The target is the ArnR1-like winged helix-turn-helix domain-containing protein from Candidatus Nitrosocosmicus oleophilus.

Target sequence: MRQNVVNTIMNHECTNNNNNNPDPVYLKVVIIEPILLTCIDGSSFSEIDRCLQRVVLTSELVLREYIYYLLNSSFISYNGIEKKYFIEPAGLELLEIIYVQVERKIVEYSDLTLKIE

Starting minibinder sequence: SPEVVQAYRALFNYVVNVLGIKASAAAKLVARIGRRQGGTQDAIQALRELVAEYRRKGDPSADDIEKVLRQLEAEAQ

Structure prediction before any mutation:
């Protein structure tokens, strides 16, 4: 439910940037989230792929398509000297949107006095 | 707020343990969210507790978390 709202927001942002009424581009949060997180301290392609494989089985082609869209939308950038992808301020804002819903949900459950270790 | 502290700790643990992301990146995420949502003191408290926990278990990632904590504390002065 809240993941669907985040998916809708991200798809809307991508579509609006290039809108001549093409088919919408769907970007899955389960793929985007680990990519953005690995790029906070900078990561090579192989490091991003390794982290993503812990969560979802994706092909290298799919990962390259996601990195292309994130680069093109300025959510990440590539440093050719370090050969690493780095998160940009817009990418950090996207992560904040994803985790606003998580924080509110955890706080609501904490009001029910349960903590899961 | 103890509830918000626990939410930040839960976020950190999800990022590190479920997603396999480096502790430094997880700490930076917590610090960023705390600054943006007016929860800086709760984020500081969560990171302090995580540093103590990691040091008790001998995890060298404690140093990475503490570096982020020190920067966040300095910003909040």

All structures and binding outcomes here are computed predictions, and none comes from an assay.

## Variant 1: L29I

Problem: With the starting design as the reference, what does L29I do in the binder's second helix?

Solution: It is predicted to be very harmful. Binder L29 packs against target L37, L95 and Y99, whereas the variant has no reliable docked position. Isoleucine is equally hydrophobic but branches nearer the backbone, which may fit this patch poorly.

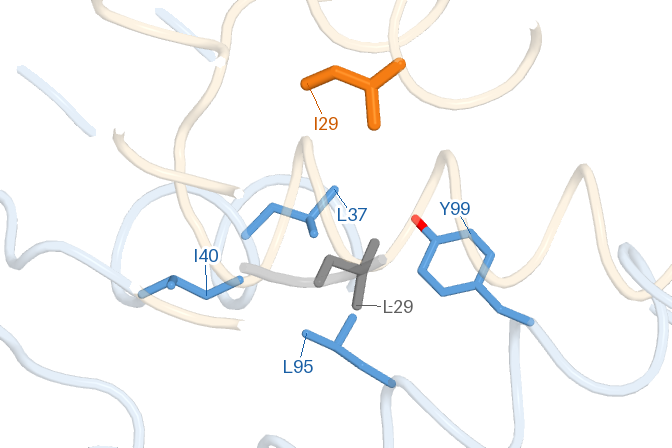
L29I laid onto the reference pose, with the old side chain gray, the new one orange, and target L37, I40, L95 and Y99 blue. Only one of the repeated predictions is pictured each time, with dashes for its possible hydrogen bonds; the text counts only contacts that most of the models share.

## Variant 2: Q37G

Problem: How does Q37G, late in the binder's second helix, affect binding?

Solution: The variant is predicted to bind far more weakly and cannot be placed with confidence. Glycine removes the side chain that rests on target V100, and may also loosen the helix.

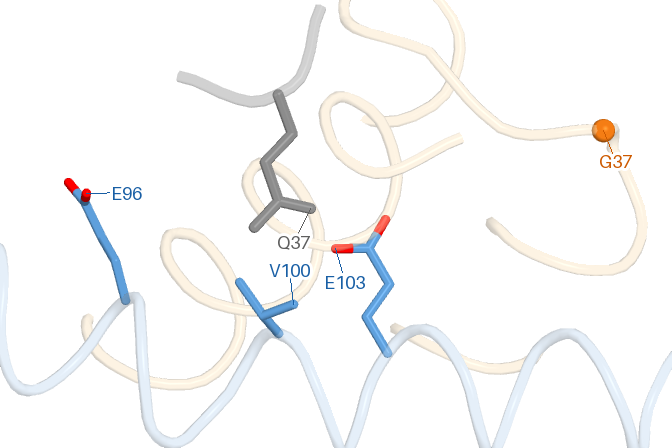
Q37G laid onto the reference pose, near target E96, V100 and E103.

## Variant 3: R36L

Problem: What follows from R36L in the same helix?

Solution: The mutation is computed to be strongly unfavorable, and the binding pose becomes uncertain. Binder R36 lies against target E96 and forms a salt bridge with it. Leucine lacks both the charge and the flexible reach, and either could matter.

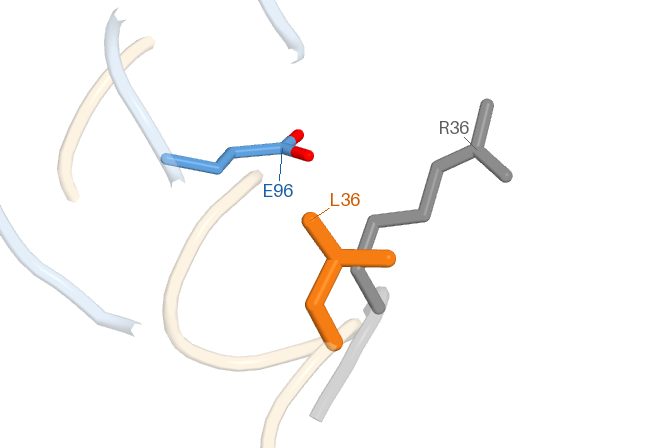
R36L beside target E96.

## Variant 4: Q37K

Problem: What if binder position 37 takes a positive charge, through Q37K?

Solution: This is a poorer predicted binder, though the drop is smaller than with glycine. No dependable pose replaces the one with Q37 on target V100. Despite the target's nearby glutamates, length and positive charge apparently cannot stand in for glutamine.

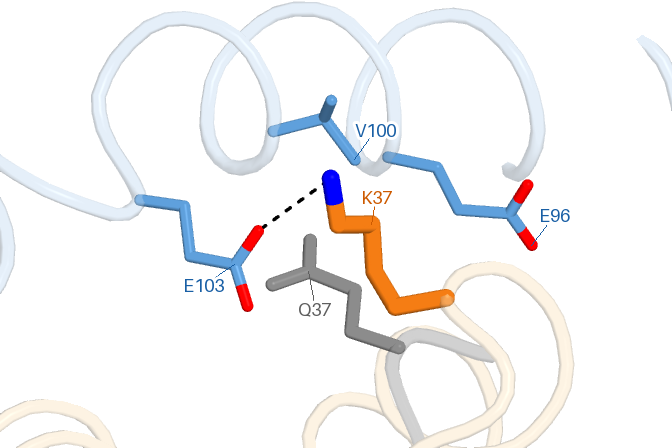
Q37K near target E96, V100 and E103.

## Variant 5: G39E

Problem: How does G39E fare in the binder's third helix?

Solution: It is predicted to be helpful and becomes the reference. Glycine makes no lasting target contact, while E39 forms a salt bridge with target R104, a plausible source of the gain. Binder Y8 and Q37 gain hydrogen bonds to target R104 and E96 respectively, although binder R32 loses its salt bridge to E96.

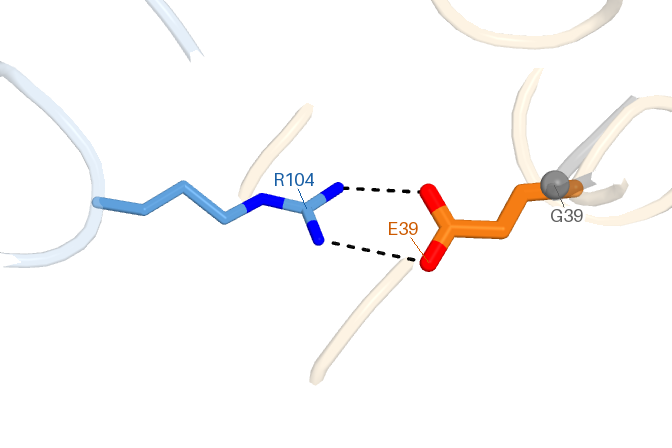
G39E beside target R104.

## Variant 6: I21V/L29K

Problem: What happens with I21V/L29K, in the binder's first loop and second helix?

Solution: Predicted binding is much weaker. Binder I21 touches target L37, T38 and C51, but the shorter valine keeps only L37. Binder K29 pairs with target E33 and gives up L95. Lost packing probably outweighs the new salt bridge, though neither mutation can be blamed alone.

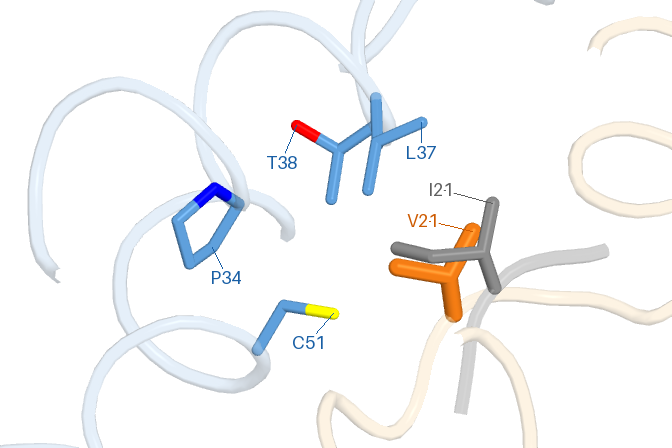
I21V, one of the pair, with target P34, L37, T38 and C51.

## Variant 7: G20D/L29G

Problem: What does G20D/L29G do to the same loop and helix?

Solution: The pair is computed to be highly unfavorable. Binder D20 gains a salt bridge to target R50 and packs against R54, which glycine only grazes. However, G29 abandons target L37 and L95, and binder S24 loses its hydrogen bond to target D41. Stripping out leucine is a likely cost, but the loop may also need its glycine.

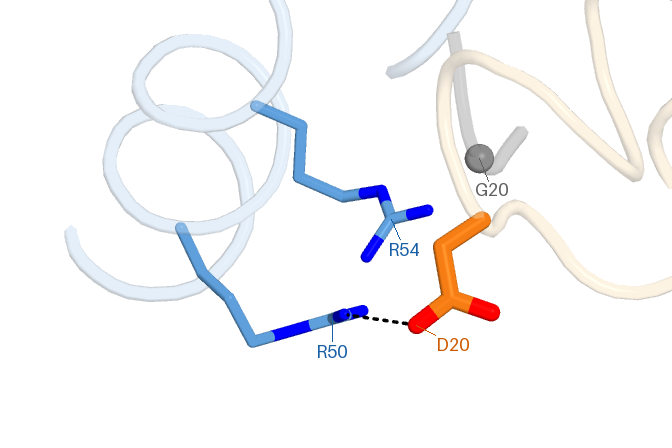
G20D, one of the pair, with target R50 and R54.

## Variant 8: V18T/K22S

Problem: How does V18T/K22S, in the binder's first helix and the following loop, compare?

Solution: It is predicted to bind much more tightly and becomes the reference, retaining G39E. Binder T18, like valine, only brushes target R54 and V55. Binder S22 lightly touches target D41, where lysine has no stable contact. Binder Y14 and L19 gain contacts with target E33, while Y8 and E39 lose theirs with target R104. These shifts do not readily explain so large a gain, and the credit belongs to the pair.

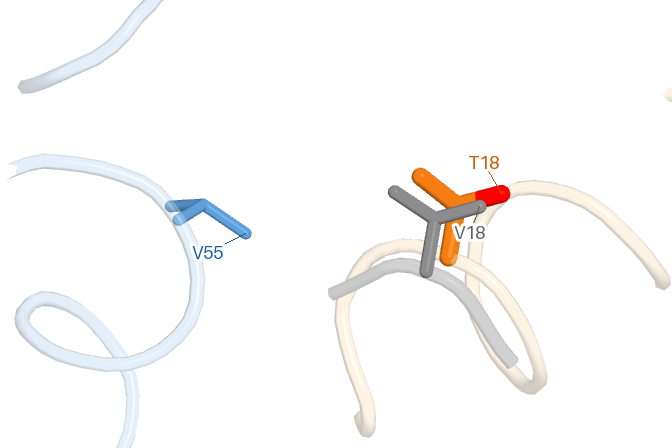
V18T, one of the pair, beside target V55.

## Variant 9: A23P

Problem: What is the effect of A23P at the start of the binder's second helix?

Solution: It is predicted to be harmless, with no advantage, so the reference stays. Neither residue holds a target contact, and proline is often tolerated in a helix's first turn.

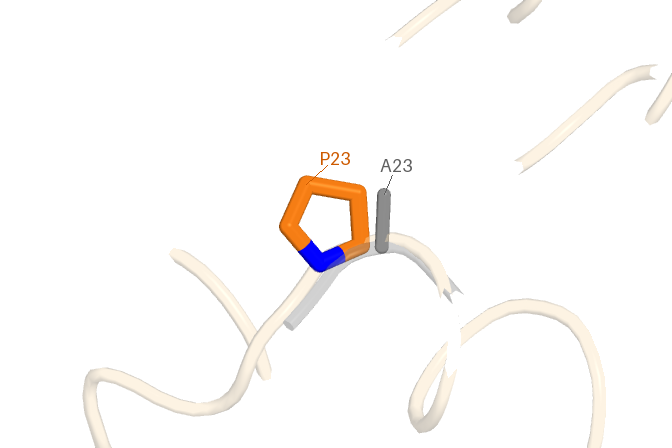
A23P, with no target residue close enough to draw.

## Variant 10: L29F

Problem: What does an aromatic ring do in the binder's second helix, through L29F?

Solution: Predicted binding is about the same, and the mutation is not kept. Binder L29 now packs against target L95, and phenylalanine extends this to L37 and I40. The patch seems to accept a ring, but broader contact brings no net benefit.

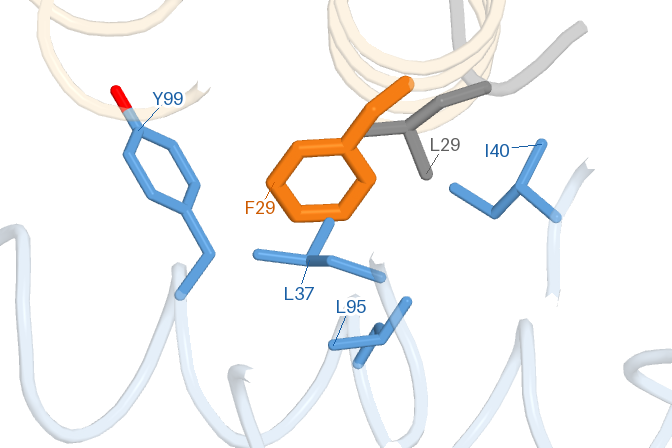
L29F among target L37, I40, L95 and Y99.

## Variant 11: V15L

Problem: How does the binder's first helix respond to V15L?

Solution: The variant is a far poorer predicted binder, with no trustworthy pose. Binder V15 sits against target L37, and the longer leucine may crowd a snug fit.

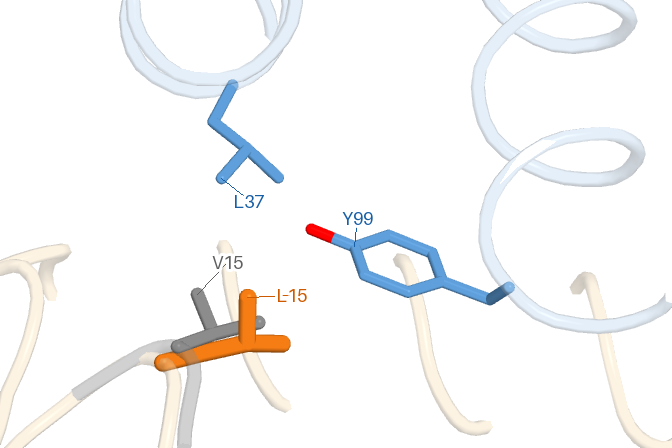
V15L near target L37 and Y99.

## Variant 12: S22D

Problem: What does S22D change in the binder's first loop?

Solution: It is predicted to be very harmful. Serine's light touch on target D41 disappears, as do the contacts of binder Y14 and L19 with target E33. Aspartate may be repelled by D41, shifting the loop and its neighbors.

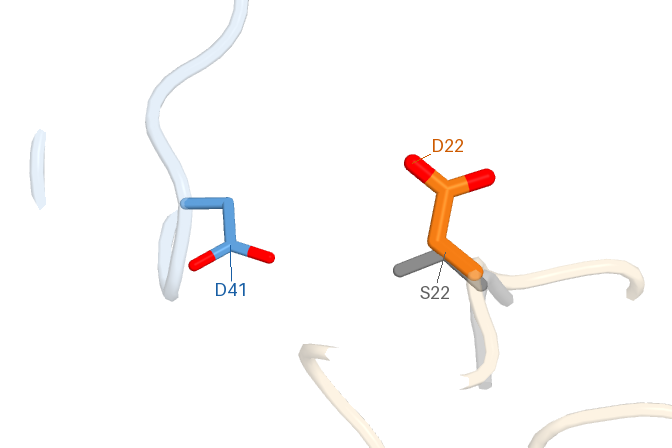
S22D near target D41.

## Variant 13: Y14T

Problem: What comes of Y14T in the binder's first helix?

Solution: The variant is predicted to bind more weakly. Binder Y14 hydrogen-bonds to target E33 and Y109, while threonine makes no persistent contact. It also has a hydroxyl, but is probably too short to reach them.

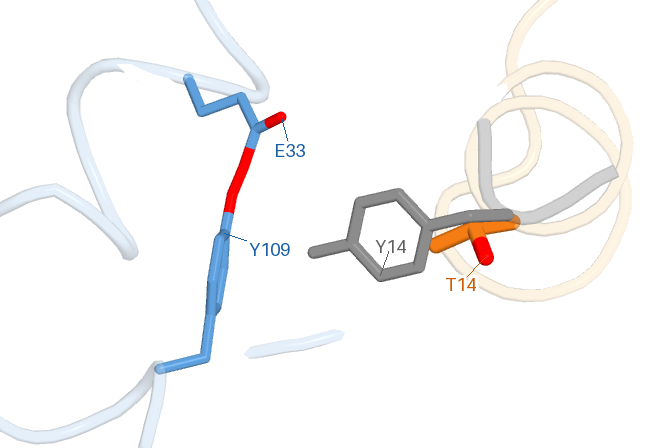
Y14T with target E33 and Y109.

## Variant 14: R32Y

Problem: How does R32Y, midway along the binder's second helix, fare?

Solution: It is computed to be favorable and joins the reference. Both side chains pack against target L92, and a ring may cover that leucine better, especially as arginine has already lost its bridge to target E96. The salt bridge from binder E39 to target R104 returns, but it also does so with A23P and S22D, so it is unlikely to explain the gain alone.

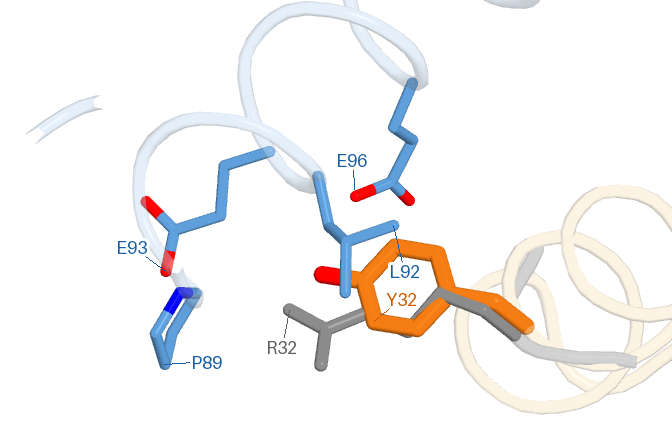
R32Y with target P89, L92, E93 and E96.

## Variant 15: V4Y/R36M

Problem: What does V4Y/R36M do across the binder's first two helices?

Solution: The pair is predicted to be harmless but no better, and is left behind. Binder Y4, like valine, only skims target R104. Binder M36 loses the salt bridge to target E96 but still packs there. Flexible methionine may preserve a fit that leucine cannot, although the accompanying mutation and newer reference cloud that comparison.

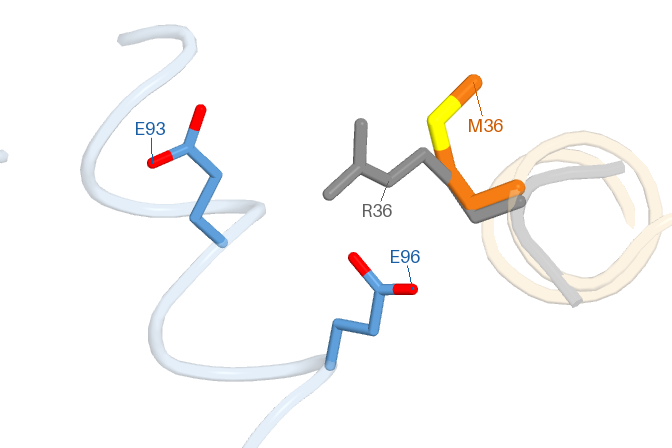
R36M, one of the pair, with target E93 and E96.

## Variant 16: A7M/Y14R

Problem: What results from A7M/Y14R, both in the binder's first helix?

Solution: Predicted binding is essentially unchanged, so the reference stays. Binder position 7 trades a backbone hydrogen bond to target Y99 for packing against R104. Binder R14 turns tyrosine's hydrogen bond to target E33 into a salt bridge, adds a bridge to E103, and still contacts Y109. This fits a need for reach and polarity at position 14, though the two mutations could offset each other.

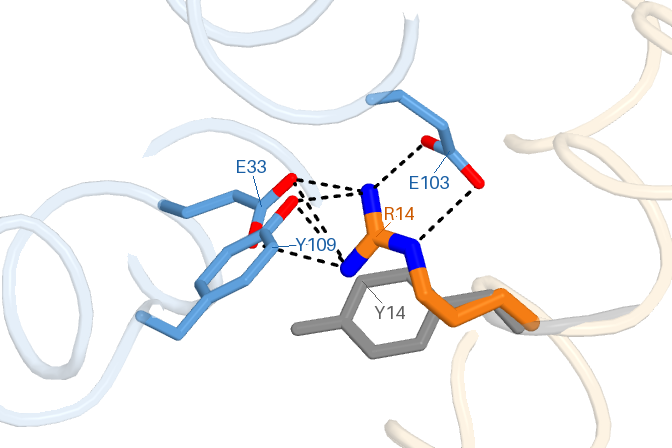
Y14R, one of the pair, with target E33, E103 and Y109.

## What the target favors

The best design carries V18T/K22S/R32Y/G39E. It is a far better predicted binder than the start, with a confidently modelled interface.

Final sequence: SPEVVQAYRALFNYVVNTLGISASAAAKLVAYIGRRQGETQDAIQALRELVAEYRRKGDPSADDIEKVLRQLEAEAQ

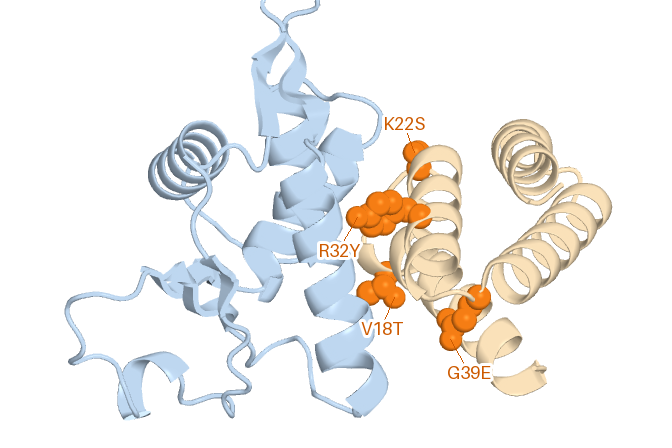
The final complex, with the target pale blue, the binder pale orange, and side chains that differ from the start as orange spheres.

The predictions favor well-fitted hydrophobic side chains at the center: binder V15 and I21 on target L37, leucine or phenylalanine at binder 29 on target L95, and tyrosine at binder 32 on target L92. Binder L11 and I33 cover target Y99, though neither is varied here.

Around this core, they favor a long polar side chain at binder 14 for target E33 and Y109, a long flexible one at 36 for target E96, glutamine at 37 for target E96 and V100, and glutamate at 39 for target R104. Binder T18 and S22 are favored as a pair, while binder S24, A25 and K28 engage target D41.

The predictions argue against leucine at binder 15 or 36, threonine at 14, aspartate at 22, isoleucine at 29, and glycine or lysine at 37. They also disfavor variants that gain a salt bridge while giving up central hydrophobic packing.